# Single-residue replacements in a nanobody against a DUF5615 protein

The target is a bacterial DUF5615 domain-containing protein.

Target sequence: MSILKIYLNENLSWKISKALRECGYDVVSSHETGMNAEEDDIQFEFAVSEKRAVVTNNFADFVKLCSEYSSSGKDHYGVIFTTKYTTSEIIRRLRILLKTMTAEQLKNQIRWLNEFD

Starting nanobody (VHH), numbered sequentially along the chain: QVQLVESGGGVVQPGRSLRLSCAASGSISMIIIMGWYRQAPGKQRELVASINDIEDTINYADSVKGRFTISRDNSKNTMYLQMNSLKPEDTAVYYCYAQQLAEIRPGAYQIYDYWGQGTQVTVSS

The predicted pose of the binder on its target:
Amino acid sequence: MSILKIYLNENLSWKISKALRECGYDVVSSHETGMNAEEDDIQFEFAVSEKRAVVTNNFADFVKLCSEYSSSGKDHYGVIFTTKYTTSEIIRRLRILLKTMTAEQLKNQIRWLNEFD
Amino acid sequence: QVQLVESGGGVVQPGRSLRLSCAASGSISMIIIMGWYRQAPGKQRELVASINDIEDTINYADSVKGRFTISRDNSKNTMYLQMNSLKPEDTAVYYCYAQQLAEIRPGAYQIYDYWGQGTQVTVSS
């Protein structure tokens, strides 16, 4: 099974990515990659270039980006939306996601972190 | 699957009006964009008008603003393009377009794009 690679967009704590890397998962954040000052389309393009699923709370902007990618015939590697959770709750749910999903299963898909409980 | 069927095209004189219709059928839940594109001979396909439910906006190409009106009747799953004050440069094949945020499994979604086959509009004296 291929292991998912994750990109944490904007207001998600870099501590989440650090904790998940300590568990052996490939997770980076916008802060750690220097992308936190960039517009969401540039961040999405970066995540796609590294074949990473994006975890974000910015529903409107990332649905729009998925829409634009689809209409342009471009692939992405998944977008996972989250509601407001504590750092520990996000970590817990992302561990379930990382244990249960493959990169192939998330390609071009939109999912919600709620379902990983 | 979504199917899109255009109607209402034809040949008209400059200054006249046409109303295009696009009926959507099939698995039509969660259509997030509907719109009209056109392609004139020798030109690239261009957006004419769209209803974007993601951003809650209606958009028009500059060349049609004030002359064309897009609308939607959700009870009939039909989109319309009212084309007034038609000009020879409006001559093109007009395509209905829809984008769907489709539930492919419980809790999993994917975006699909659909195109109609097109309807010819010819504005000629």

All structures and outcomes here are computed predictions, and none rests on a measured affinity.

## Round 1: I54P

The replacement I54P, in the binder's CDR2, is strongly disfavored by the calculation. In the parent sequence, I54 rests against V63 and K64 on a target helix, whereas the variant has no reliably predicted binding position. Proline has less reach and restricts the backbone, so it may both remove nonpolar contact and distort the loop. I54 is retained.

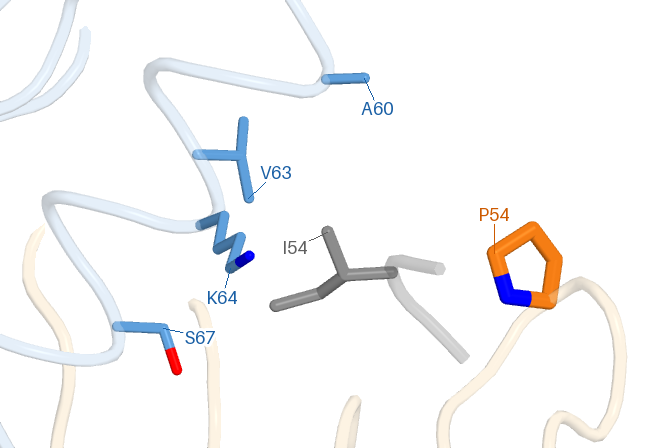
I54P overlaid on the parent's pose, with the old side chain in gray, the new one in orange, and target A60, V63, K64 and S67 in blue. Each close-up shows one of several predicted models, with close polar atoms joined by dashes; the text goes by what most predictions agree on, which may be fewer bonds.

## Round 2: D113S

D113S, in CDR3, ranks far lower than the parent sequence. The aspartate lies against target S70 and forms a hydrogen bond with it. With serine, the model cannot settle on a placement for the nanobody. Serine can also form hydrogen bonds, but it may be too small to supply the accompanying contact. The replacement is discarded.

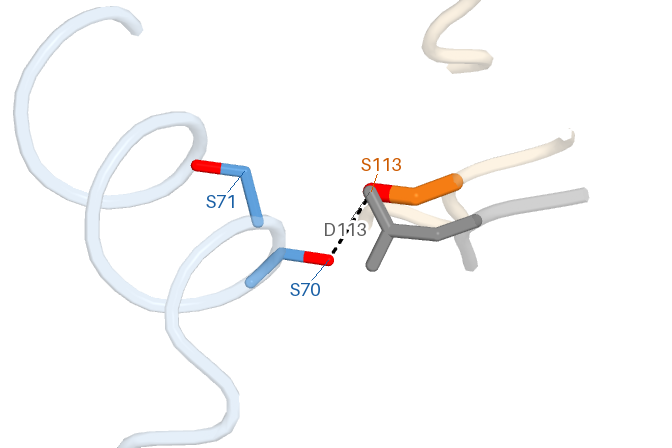
D113S shown with target S70 and S71.

## Round 3: Y112L

The calculation favors Y112L in CDR3. Neither the tyrosine nor the leucine maintains contact with the target, so direct contacts do not explain the gain. Position 112 lies between binder residues I111 and D113, which both touch the target, and a smaller aliphatic side chain might help this segment adopt a suitable shape. Y112L becomes part of the parent sequence.

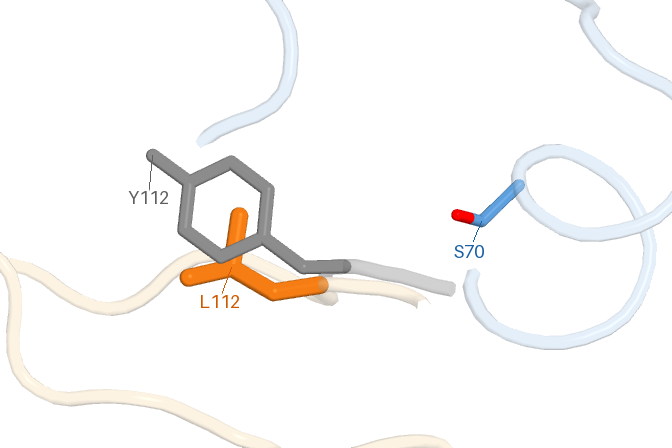
Y112L shown with target S70.

## Round 4: Q110R

Q110R, in CDR3, leaves the ranking essentially unchanged. Glutamine sits against N108 in a target loop, while arginine only grazes that residue. The position appears to tolerate a long, flexible, charged side chain without gaining anything from it. The parent sequence keeps Q110.

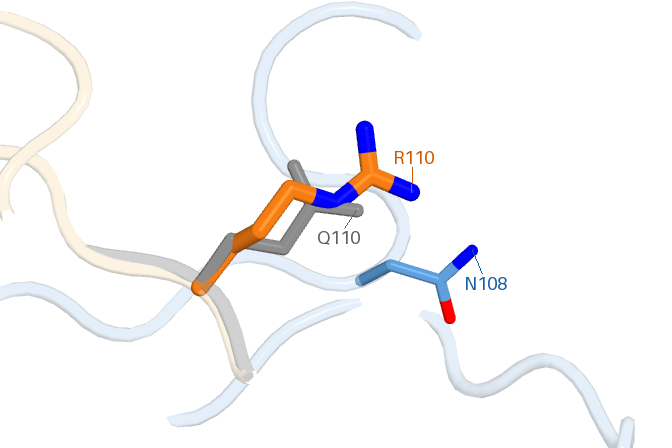
Close-up of Q110R and target N108.

## Round 5: I32Q

With I32Q in CDR1, the nanobody is less likely to bind, by the model. Both side chains make only marginal contact with target V63 and S67, but in the variant binder I54 loses its contact with V63. A polar residue at position 32 may therefore act indirectly, disturbing how the neighboring CDR2 meets the helix. I32 stays.

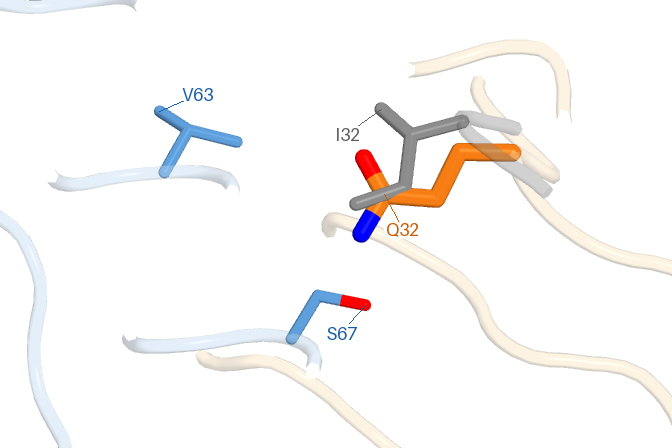
I32Q shown with target V63 and S67.

## Round 6: Y109N

The CDR3 replacement Y109N ranks far below the parent sequence. Y109 forms a backbone-to-backbone hydrogen bond with I110 in a target strand and lies against target I110 and W112. Asparagine preserves the hydrogen bond but loses the packing against both residues. This suggests that backbone pairing is insufficient without a large side chain to cover these hydrophobic groups. The tyrosine is kept.

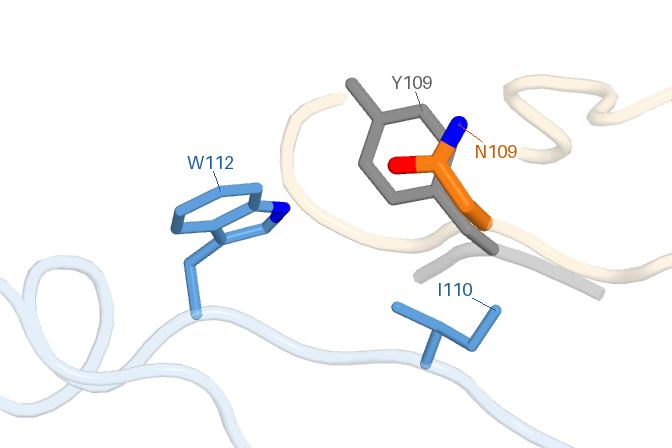
Close-up of Y109N with target I110 and W112.

## Round 7: Q110N

The calculation strongly disfavors Q110N in CDR3. The parent glutamine contacts target N108, but the variant yields no dependable model of the complex. Asparagine carries the same amide on a chain one methylene shorter. Since the longer arginine is tolerated, reach or flexibility may matter more here than the terminal group. Q110N is not carried forward.

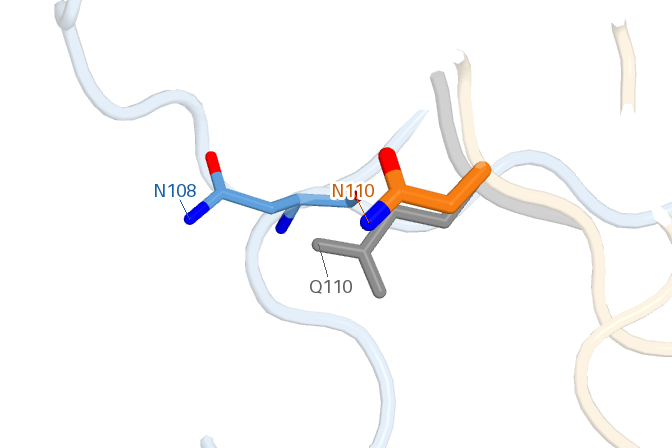
Q110N shown with target N108.

## Round 8: I111L

I111L, in CDR3, makes binding much less likely, by the model. I111 nestles among C66, S67 and S70 of the target helix and I110 of the target strand, bridging the two elements. With leucine, the nanobody's placement becomes uncertain. The two side chains are alike in size and hydrophobicity, so the result points to shape: branching at the beta carbon probably suits this space or the local backbone. I111 remains.

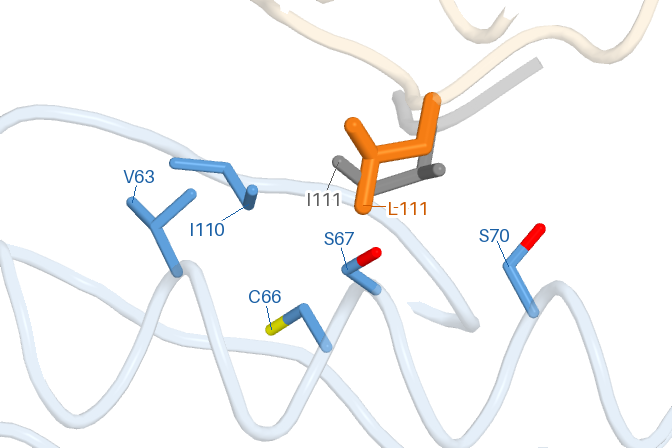
I111L with target V63, C66, S67, S70 and I110.

## Round 9: D113K

D113K reverses a charge in CDR3 and ranks much lower. Like aspartate, lysine lies against target S70, though its hydrogen bond now goes to that residue's backbone. Binder Q99 also gains a hydrogen bond to target S71. These contacts do not account for so large a drop; the length or positive charge of lysine may carry a cost that they do not reveal. The parent sequence is unchanged.

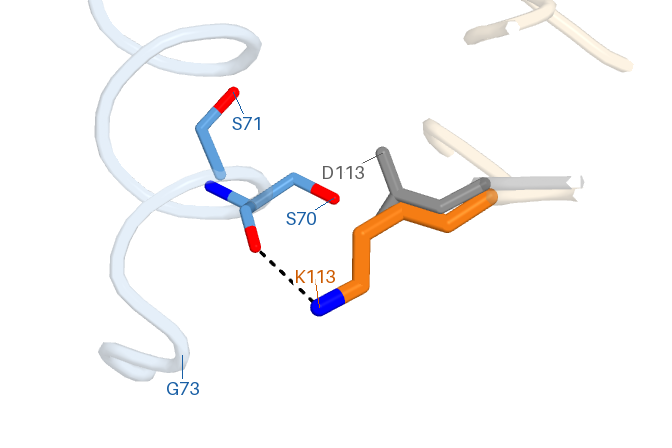
D113K shown with target S70, S71 and G73.

## Round 10: I54L

In CDR2, I54L is heavily disfavored by the calculation. In the current parent sequence, I54 contacts target A60 and V63, while the leucine variant cannot be placed on the target with any certainty. Together with the proline result, this suggests that nonpolar character is not enough and that the shape of isoleucine matters against this helix. The replacement is dropped.

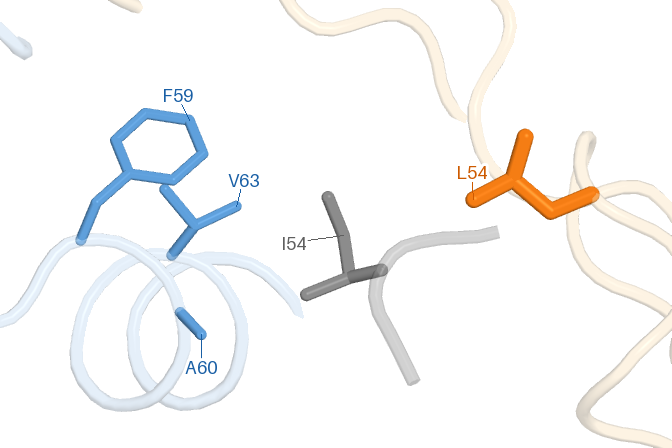
I54L overlaid on the parent's pose, with target F59, A60 and V63.

## Round 11: D113T

D113T, in CDR3, ranks higher than the parent sequence. Threonine keeps a hydrogen bond to target S70, and its packing shifts from S70 to S71. Elsewhere, binder I111 gains a backbone hydrogen bond to target S70, and binder I54 exchanges contact with target V63 for contact with F59. There are apparent costs as well. Binder Q99 loses a hydrogen bond to target S67, and binder E55 no longer rests on target K64 and now lies near the similarly charged D61.

A negative charge is evidently not required at position 113. Given the serine and lysine results, a plausible reading is that this site suits a compact, branched polar side chain that can hydrogen bond while fitting closely against the helix. D113T joins Y112L in the parent sequence.

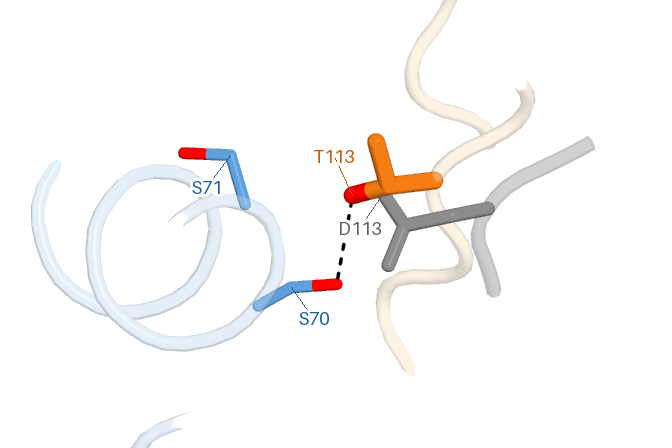
Close-up of D113T with target S70 and S71.

## Round 12: Q110R

Q110R, now made in the CDR3 that carries T113, again ranks about level with the parent sequence. The glutamine's contact with target N108 gives way to glancing contacts between arginine and target K107, N108 and Q109. Spreading light contact over more of the surface seems to bring no net benefit, and Q110 is retained.

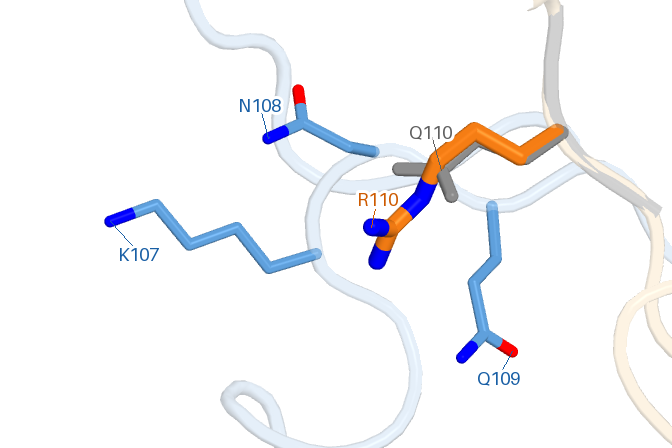
Q110R shown with target K107, N108 and Q109.

## Round 13: Y109S

By the model, the CDR3 variant Y109S is far less likely to bind. The main-chain hydrogen bond with target I110 survives, but serine does not reproduce the tyrosine's contacts with target I110 and W112. As with asparagine, a small polar side chain probably leaves this hydrophobic surface uncovered. Y109S is set aside.

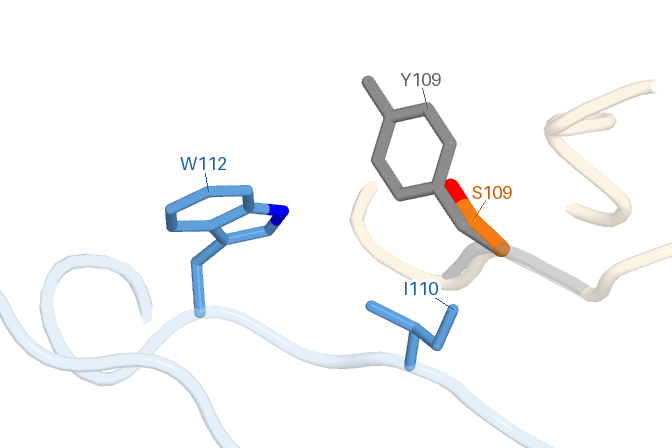
Y109S shown with target I110 and W112.

## Round 14: I33L

The calculation disfavors I33L in CDR1. Isoleucine brushes target S67, whereas leucine has no persistent contact with the target. So light a contact explains little by itself, and I33 may also help support the surrounding binder loops. The parent sequence keeps I33.

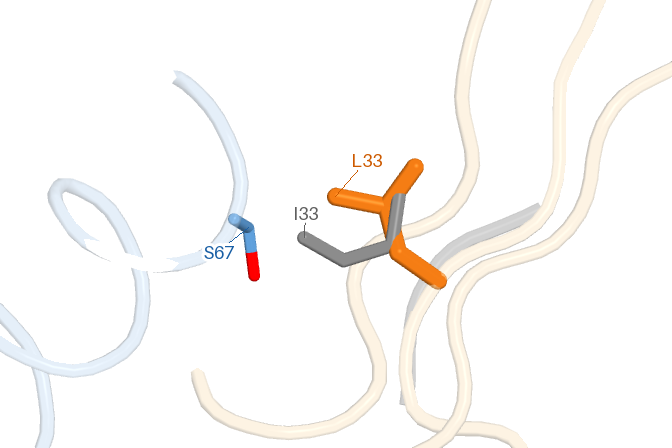
Close-up of I33L and target S67.

## Round 15: I111Y

I111Y, in CDR3, ranks far lower. The parent isoleucine contacts target C66, S67, S70 and I110 and has a backbone hydrogen bond to S70. No trustworthy bound arrangement emerges for the tyrosine variant. Its ring is probably too bulky for a site where even leucine is disfavored, consistent with a strict requirement for shape. I111 is kept.

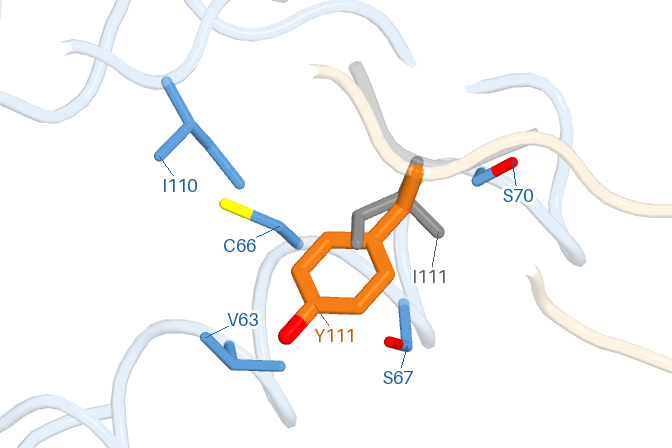
I111Y overlaid on the parent's pose, with target V63, C66, S67, S70 and I110.

## Round 16: Y109F

Y109F, in CDR3, is neither clearly favored nor disfavored by the calculation. Phenylalanine retains the backbone hydrogen bond with target I110 and, like tyrosine, covers target I110 and W112. Set beside the asparagine and serine results, this suggests that the aromatic ring supplies the useful contact and the hydroxyl is dispensable. With no gain, Y109 stays.

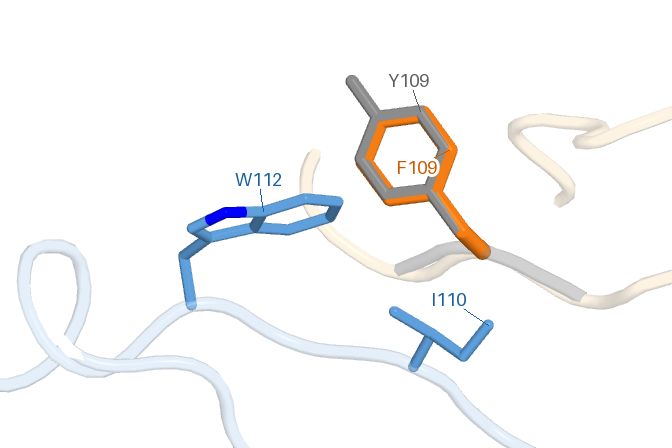
Close-up of Y109F with target I110 and W112.

## Final design

The best design carries Y112L and D113T, and it ranks far higher than the starting nanobody. Its interface is predicted with confidence.

Final sequence: QVQLVESGGGVVQPGRSLRLSCAASGSISMIIIMGWYRQAPGKQRELVASINDIEDTINYADSVKGRFTISRDNSKNTMYLQMNSLKPEDTAVYYCYAQQLAEIRPGAYQILTYWGQGTQVTVSS

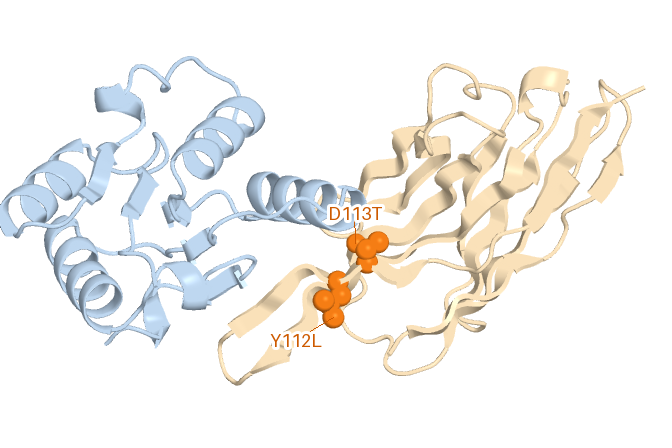
The whole final complex, with the target in pale blue, the binder in pale orange, and the side chains changed by Y112L and D113T as orange spheres.

## What the target wants from a binder

The predictions favor a binder whose CDR3 spans the target helix around C66 to S71 and the target strand from Q109 to W112. Binder positions 109 and 111 are central to this interface. Position 109 needs an aromatic ring, either tyrosine or phenylalanine, over target I110 and W112, in addition to its backbone hydrogen bond. Position 111 is best served by isoleucine, fitted between helix and strand. In CDR2, isoleucine is also preferred at position 54, which meets target F59 and A60 in the final model.

Around these hydrophobic contacts, the calculation favors threonine at binder position 113, against target S70 and S71, and accepts a long polar side chain, glutamine or arginine, at binder position 110. Residues with little or no target contact matter too: leucine ranks above tyrosine at binder position 112, and the isoleucines at 32 and 33 rank above the replacements tried.

The predictions argue against small polar residues at binder position 109, asparagine at 110, serine or lysine at 113, proline at 54 and tyrosine at 111. They also argue against treating leucine as interchangeable with isoleucine, since that exchange is disfavored at position 33 and strongly disfavored at 54 and 111.